Engineer: The target is acyl carrier protein from Coprococcus catus: MTRDQVKDIVFRTFTDVIADDEIEITEDSGIMDDLDMDSIEMQEVFSDLEEEFEVEILDSMLKRMITIGDVIDVMTELQGKAD

The starting binder is an antibody Fv: VH: EVQLQQSGPELVKPGASVKMSCKASGYTSTRYRMHWVKQKPGQGLEWIGYIYFRDGSTKYNEKFKGKATLTSDKSSSTAYMELSSLTSEDSAVYYCARQSSHDYWGQGTLVTVSA VL: DIVMTQSPATLSVTPGDRVSLSCRASQSVSIYLHWYRQKSHESPRLLIKYGFLSASGIPSRFSGSGSGSDFTLSINSVEPEDVGVYYCQNEYALPFTFGSGTKLEIK

Predicted structure:
């Protein structure tokens, strides 16, 4: 998958969990600071991403995921390794 | 500048109710949850619950269900907590705090329950 | 409920000391743990979020580590203004419980 294909899936996953059309999501959006996603919402997103990409997201990888762009970068890296 | 301004101290009798406020300024309040935390004198912190300004949804610590009621007014960016059926165990400082990591805190509202 | 156990309960130090405060959860909280300091007669202040990220404006002498069930707050050179009670908080599952606190005092 390309980074743009990964981006589309990641954006759709966050949009589905947030379920609010008035919230703008960009790669620079802080998951906590800008979106105020709580741990329960974040666990739902990451469970969906693990299923979609058929990978496991470790705690060390979660620490890298501050913005939506960080999630795209980590998921692109993980998907490349699974090849 | 983010500020959370809480209402003043309350001296109340057992069995009464009290409603306190937390007014948010310096940010878009509809983007964030407001959490409430109890601290009895000389003791630690106890999470009560949160309210989400956007839709009024709440989550409570089961210990405080029936004791605390969280409400909000989006137009004034103000969250409220009402404590009912007060006892001496409810005497505490009550804080509001913004979002899940509690990055900003109000100054606290002292509630004293005295016969 | 997730129980957050902090140790030691009290820590007496000399300015300049390196200290470590422990927070242990009764089950894994993944990375969803936050640290606060409360000075006497003040509101708590966020120091570290997600176990490792410094909050805005926090001096670099504060750092956090750990994930899962064992977390550490480190102060690499204690200053007199660091006196207060330090709390950890689970944000992984409701209720978002706090630990009982570690009191830091100057000898």
């Amino acid at each position: 998958m390309t980074r743009d294909q990964v981006k589309d899936i990641v954006f759709r996953t966050f949009t589905d969990v947030i379920a609010d059309d008035e919230i703008e999501i960009t790669e620079d959006s802080g998951i906590m600071d800008d979106l105020d996603m709580d741990s329960i919402e974040m666990q739902e997103v990451f469970s969906d991403l693990e299923e979609e990409f058929e990978v496991e997201i470790l705690d060390s990888m979660l620490k890298r995921m501050i913005t939506i762009g960080d999630v795209i970068d980590v998921m692109t890296e993980l998907q490349g390794k699974a090849d | 500048e983010v500020q959370l301004q809480q209402s003043g101290p309350e001296l109340v009798k057992p069995g009464a109710s009290v409603k306190m406020s937390c007014k948010a300024s310096g940010y878009t309040s509809t983007r964030y949850r407001m959490h409430w935390v109890k601290q009895k004198p000389g003791q630690g912190l106890e999470w009560i619950g949160y309210i989400y300004f956007r839709d009024g949804s709440t989550k409570y610590n089961e210990k405080f269900k029936g004791k605390a009621t969280l409400t909000s007014d989006k137009s004034s960016s103000t969250a409220y907590m009402e404590l009912s059926s007060l006892t001496s165990e409810d005497s505490a400082v009550y804080y509001c705090a913004r979002q899940s990591s509690h990055d900003y805190w109000g100054q606290g509202t002292l509630v004293t329950v005295s016969a | 409920d997730i129980v957050m156990t902090q140790s030691p309960a009290t820590l007496s130090v000399t300015p300049g000391d390196r200290v470590s405060l422990s927070c242990r959860a009764s089950q894994s909280v993944s990375i969803y743990l936050h640290w606060y300091r409360q000075k006497s007669h003040e509101s708590p202040r966020l120091l570290i979020k997600y176990g490792f990220l410094s909050a805005s404006g926090i001096p670099s002498r504060f750092s956090g580590s750990g994930s899962g069930s064992d977390f550490t707050l480190s102060i690499n050179s204690v200053e007199p203004e660091d006196v207060g009670v330090y709390y950890c908080q689970n944000e992984y599952a409701l209720p978002f419980t706090f630990g009982s606190g570690t009191k830091l005092e100057i000898k």

Numbering runs sequentially along each chain, with HC for heavy and LC for light. How does the binder sit?

Analyst: The structures and binding effects are all computed, not measured, and may be mistaken. HC Arg33 forms salt bridges with target Asp36, Asp38 and Glu41, as does LC Lys49 with target Asp33. LC Tyr32, Glu91 and Tyr92 gather around the target helix bearing Ser39, Met42 and Gln43. LC Tyr50 covers target Met32, and LC Ile31 lies against target Asp59, Leu62 and Lys63.

Engineer: Is the interaction with the target likely to be reinforced by LC Y32I/F52K/Y92K?

Analyst: No, likely badly undermined. Three aromatic rings go: LC Tyr32 from target Ser39 and Met42, LC Phe52 from target Lys63, and LC Tyr92 from target Gln43. Lost packing is a plausible cause, but the variant cannot be placed reliably, and no single replacement can be blamed.

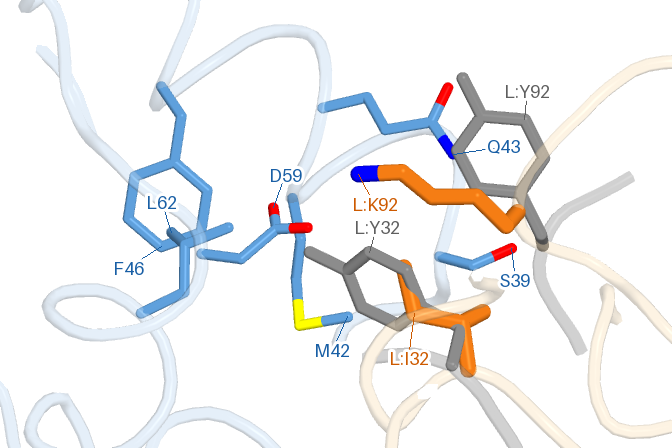
LC Y92K/Y32I near target Ser39, Met42 and Gln43, with old side chains gray, new ones orange and target residues blue. These views use one predicted model apiece and draw its polar contacts as dashes; the description keeps to bonds found in a majority of the models.

Engineer: Will LC Y32F/L53Q let the binder engage the target more strongly?

Analyst: No, about as strongly in the prediction, so the starting design remains the parent. LC Phe32 still meets target Ser39 and Met42, suggesting the hydroxyl is dispensable, and LC Gln53 rests on target Ile66 as leucine does.

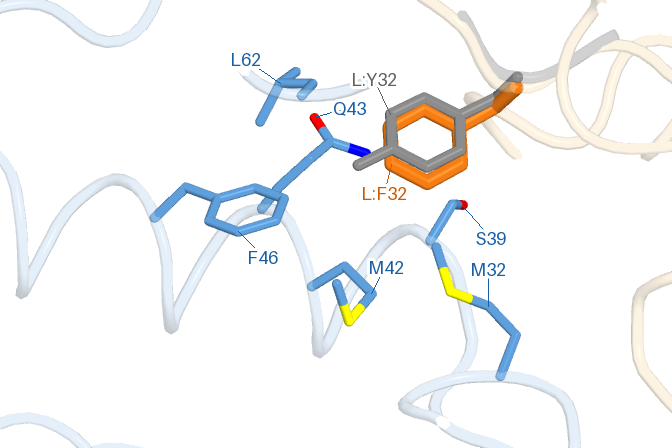
LC Y32F near target Ser39 and Met42.

Engineer: Is HC F53L with LC F52W likely to strengthen binding?

Analyst: Yes, likely, and this becomes the parent. LC Trp52 keeps the packing against target Lys63 and adds a hydrogen bond to its backbone, which a phenyl ring cannot donate. HC position 53 has no stable contact either way, so tryptophan is the likelier contributor, though this step does not isolate it.

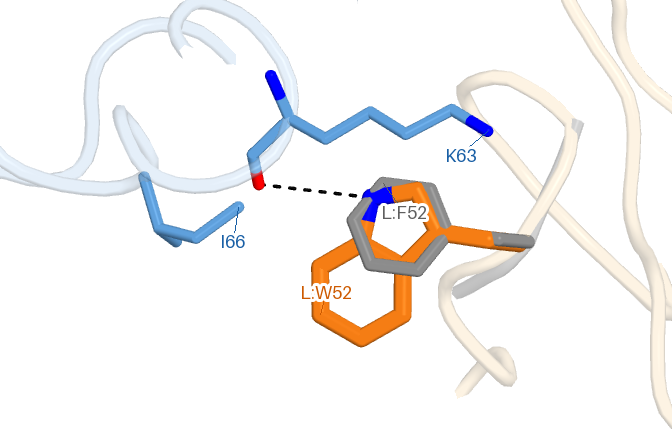
LC F52W beside target Lys63 and Ile66.

Engineer: Classify LC H34V/E91Y as affinity-enhancing, affinity-reducing or neutral.

Analyst: Affinity-reducing, as modelled, so the parent stays. LC Tyr91 reaches target Met32 and keeps the backbone hydrogen bond to target Ser39, but loses glutamate's other bond and packing there. LC Val34 gives up histidine's faint contact with target Met32. The looser hold on target Ser39 may be the cost.

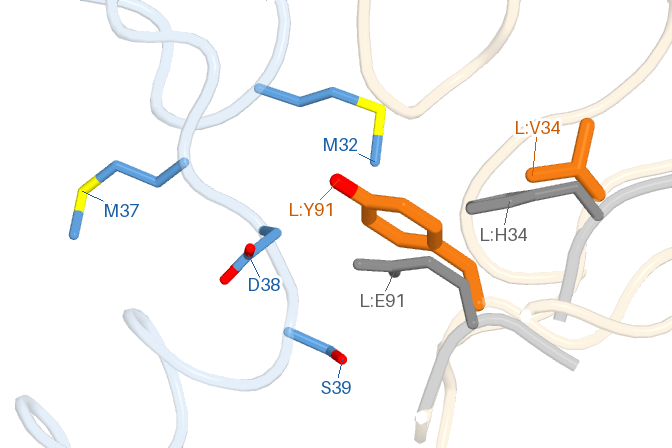
LC E91Y/H34V near target Met32 and Ser39.

Engineer: Before I put HC S100T with LC S30F on the order sheet, does it hurt binding?

Analyst: Yes, predicted binding suffers greatly, so leave it off. HC Thr100 stays against target Asp38 and gains a backbone hydrogen bond to target Asp36. LC Phe30 trades serine's hydrogen bond to target Asp59 for simple packing. A nonpolar ring suits a carboxylate poorly, but these contacts hardly explain so large a drop.

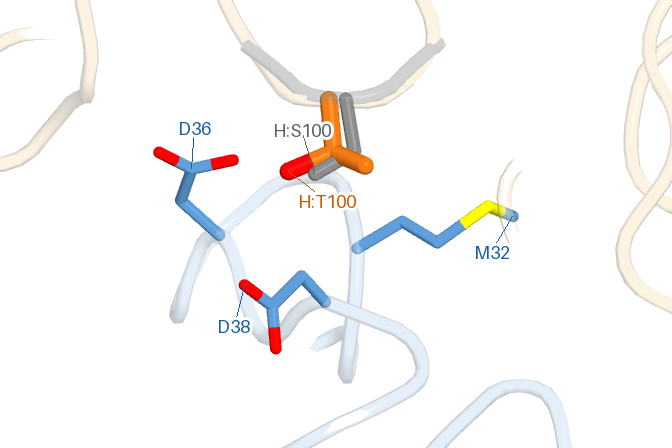
HC S100T near target Asp36 and Asp38.

Engineer: Is the interaction likely to be reinforced by HC S100T with LC S30N/L94R?

Analyst: No, likely severely undermined. LC Arg94 exchanges leucine's packing on target Ile40 for a salt bridge to target Asp38, LC Asn30 only grazes target Asp59, and HC Thr100 behaves as before. Both steps share the branched threonine and the lost bond to target Asp59, so either could matter.

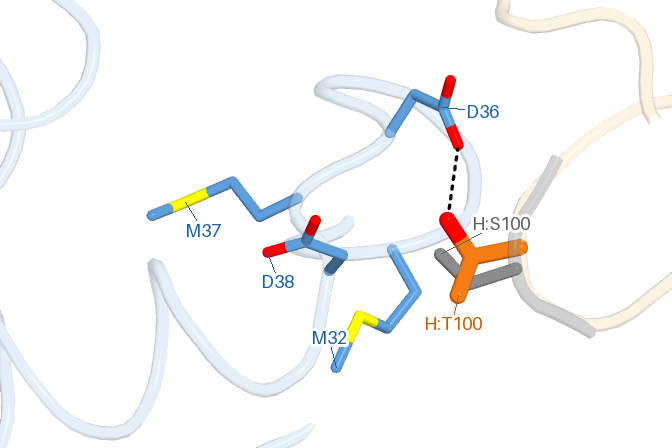
HC S100T near target Asp36, Met37 and Asp38.

Engineer: Will HC Y32V with LC I31D/Y32G let the binder engage more strongly?

Analyst: No, it is expected to engage about as strongly, and the parent stands. Both tyrosines' contacts vanish, and LC Asp31 merely brushes target Asp59 and Leu62. The binder shifts, however: HC Arg33 releases target Asp36 while HC Arg31 gains a salt bridge to target Glu41, which may compensate.

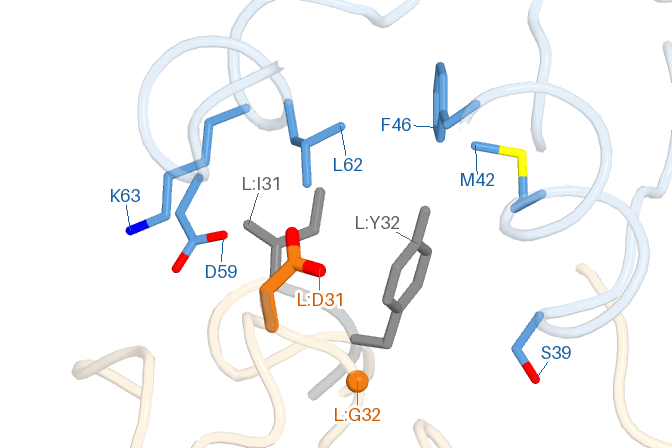
LC I31D/Y32G near target Ser39, Asp59, Leu62 and Lys63.

Engineer: Is HC H102K with LC E91I/L94V likely to strengthen binding?

Analyst: Yes, likely, and all three carry forward. The pose moves, and HC Lys102 hydrogen-bonds to the target's Asp33 backbone and, through its own backbone, to target Asp36, where histidine has no stable contact. LC Ile91 retains packing and one hydrogen bond at target Ser39, while LC Val94 leaves target Ile40. Adding a positive charge and removing a negative one plausibly suits this acidic surface, but the credit belongs to the set.

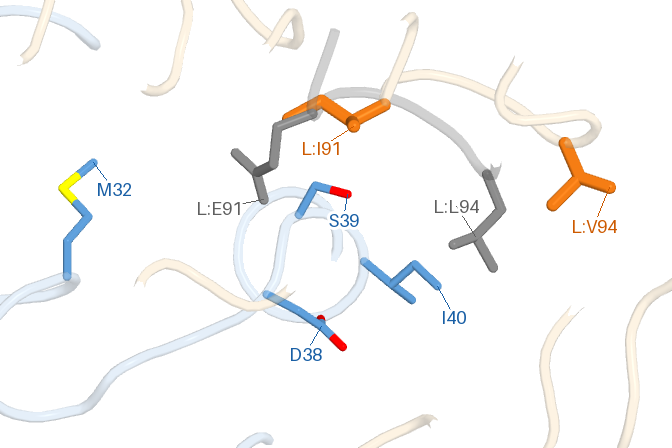
LC E91I/L94V near target Asp38, Ser39 and Ile40.

Engineer: How would you classify HC R54K with LC L53S?

Analyst: Affinity-enhancing by prediction, making it the new parent. HC Lys54 loses arginine's hydrogen bond to the target's Ile18 backbone and just skims target Ala19. LC Ser53 touches target Met32 as leucine does, and LC Lys49 now packs there too. These small changes do not clearly explain the gain.

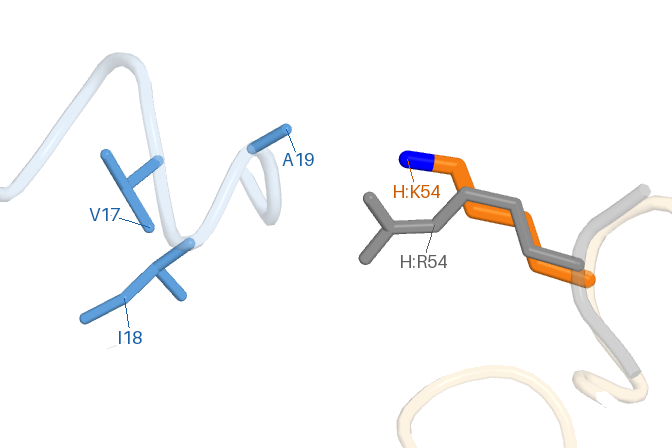
HC R54K near target Ile18 and Ala19.

Engineer: Before I order LC Y32S/F96G, does it hurt binding?

Analyst: Yes, computed binding suffers heavily. In the parent, LC Tyr32 lies against target Ser39 and Gln43, and LC Phe96 against target Ile40. The variant has no dependable pose. Since an earlier combination tolerates glycine at LC position 32, losing LC Phe96 is suspect, although that step has a different parent.

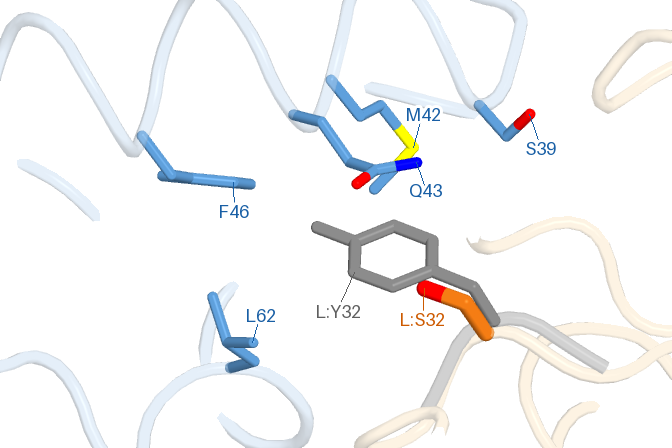
LC Y32S, overlaid on the parent's pose, near target Ser39, Met42 and Gln43.

Engineer: Is the interaction likely to be reinforced by HC R31W with LC S30K?

Analyst: No, likely left as is. HC Trp31 gives up bonds to target Glu41 and the Leu35 backbone for packing on target Ala19 and Asp20, perhaps an even trade. LC Lys30 touches target Asp59 without serine's hydrogen bond, so that bond appears not to be essential.

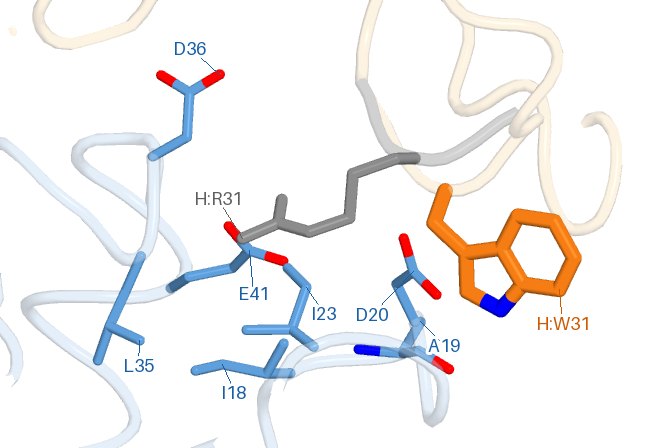
HC R31W near target Ala19, Asp20, Leu35 and Glu41.

Engineer: Will HC Q99E/K102H with LC W52F make the binder engage more strongly?

Analyst: No, about as strongly, as modelled. HC Glu99 gains hydrogen bonds to target Ser39 but brings a negative charge close to target Asp38, and these may cancel. HC His102 now engages target Asp33 and Asp36, while LC Phe52 still rests on target Lys63.

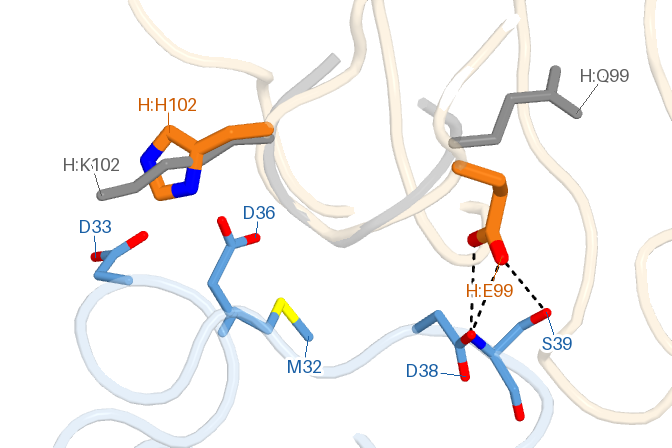
HC K102H/Q99E near target Asp33, Asp36, Asp38 and Ser39.

Engineer: Is HC S100K with LC Y50L/Y92S likely to strengthen binding?

Analyst: No, probably neutral. HC Lys100 leaves target Asp38 but bonds to the target's Asp36 backbone. LC Leu50 still covers target Met32 and Met42, and LC Ser92 loses packing yet keeps its backbone bond to target Gln43. Neither retained contact requires a ring, which may explain the tolerance.

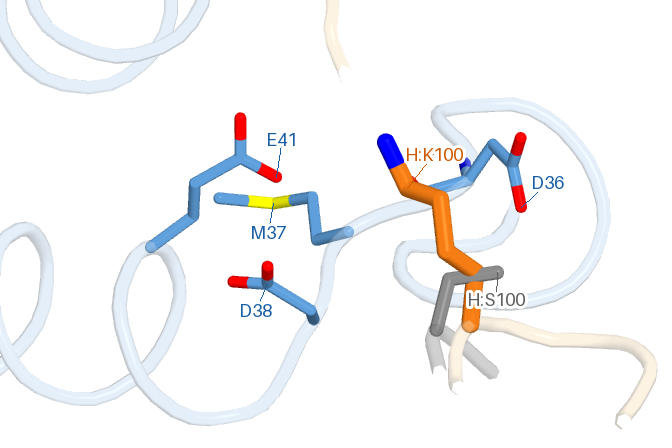
HC S100K near target Asp36, Asp38 and Glu41.

Engineer: Classify HC K102H with LC W52F/S53A for affinity.

Analyst: Neutral, by prediction. HC His102 holds target Asp36 much as lysine does, LC Phe52 still meets target Lys63 and Ile66, and LC Ala53 stays on target Met32. In this pose, neither the lysine nor the tryptophan seems necessary.

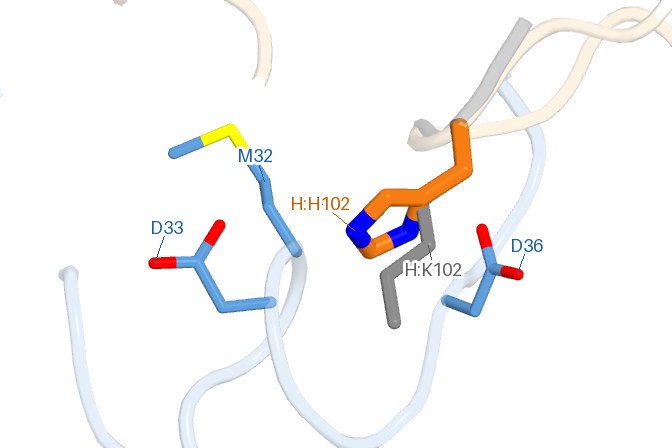
HC K102H near target Met32, Asp33 and Asp36.

Engineer: Before HC S101A/K102D goes on the order sheet, does it hurt binding?

Analyst: No, it is predicted to be essentially neutral. HC Ala101 loses serine's hydrogen bonds to the target's Met37 backbone, and HC Asp102 disengages, perhaps repelled by the nearby acids. HC Tyr27 gains a bond to target Asp36, but the contacts do not fully explain the tolerance.

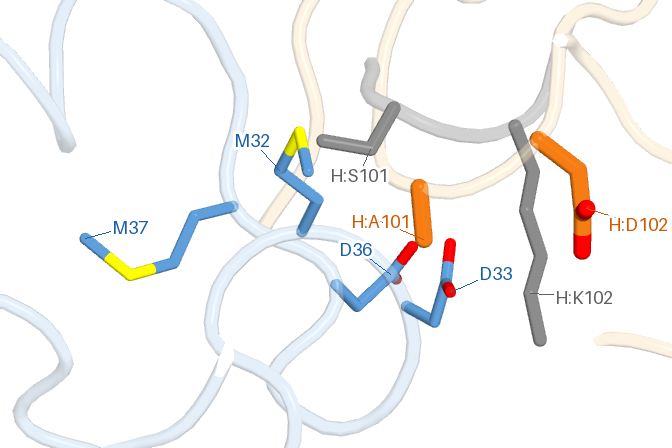
HC S101A/K102D near target Asp33, Asp36 and Met37.

Engineer: Is the interaction likely to be reinforced by HC R33Q/K54A with LC K49L?

Analyst: No, likely left as is. Salt bridges to target Asp38 and Asp33 disappear, but HC Gln33 keeps packing on target Ile40 and LC Leu49 on target Met32. HC Ala54 loses only a marginal contact. The packing may matter more here than the charges.

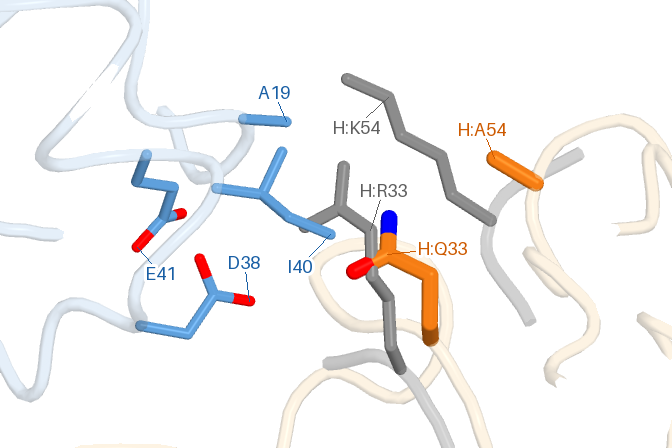
HC R33Q/K54A near target Ala19, Asp38 and Ile40.

Engineer: Which design comes out best?

Analyst: The current parent, carrying HC F53L/R54K/H102K and LC F52W/L53S/E91I/L94V: VH: EVQLQQSGPELVKPGASVKMSCKASGYTSTRYRMHWVKQKPGQGLEWIGYIYLKDGSTKYNEKFKGKATLTSDKSSSTAYMELSSLTSEDSAVYYCARQSSKDYWGQGTLVTVSA VL: DIVMTQSPATLSVTPGDRVSLSCRASQSVSIYLHWYRQKSHESPRLLIKYGWSSASGIPSRFSGSGSGSDFTLSINSVEPEDVGVYYCQNIYAVPFTFGSGTKLEIK

It is predicted to bind far better than the start, with a confidently modelled interface.

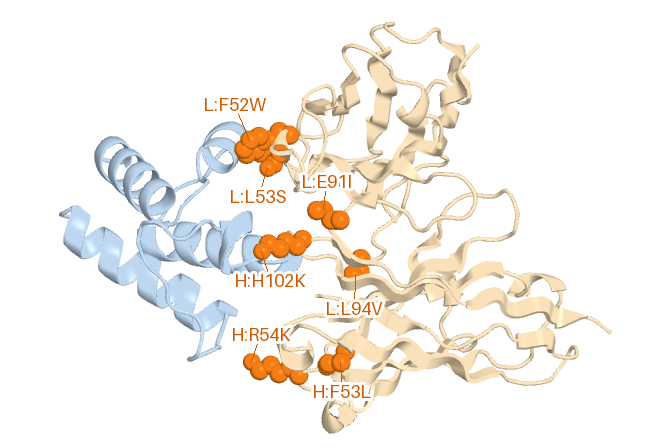
The final complex, with the target pale blue, the binder pale orange and side chains that differ from the start as orange spheres.

Engineer: What does this target want from a binder?

Analyst: The predictions favor hydrogen-bonding and basic side chains around its acidic patch. HC Tyr32, Arg98, Ser100, Ser101 and Lys102 converge on target Asp36, while HC Arg31, HC Arg33 and LC Lys49 pair with neighboring acids. Several can be replaced at little predicted cost, suggesting a shared load.

They also favor keeping the hydrophobic spots covered: LC Phe96 on target Ile40, tyrosine or leucine at LC position 50 on target Met32 and Met42, and an aromatic ring at LC position 52 on target Lys63 and Ile66. LC positions 91 and 92 hold target Ser39 and Gln43 through their backbones, and the combination with LC Ile91 fares better than the one with LC Tyr91.

They disfavor stripping LC Tyr32 together with LC Phe96, or together with the rings at LC positions 52 and 92, and pairing HC Thr100 with a replacement of LC Ser30. Those warnings apply to combinations, since no step isolates one residue.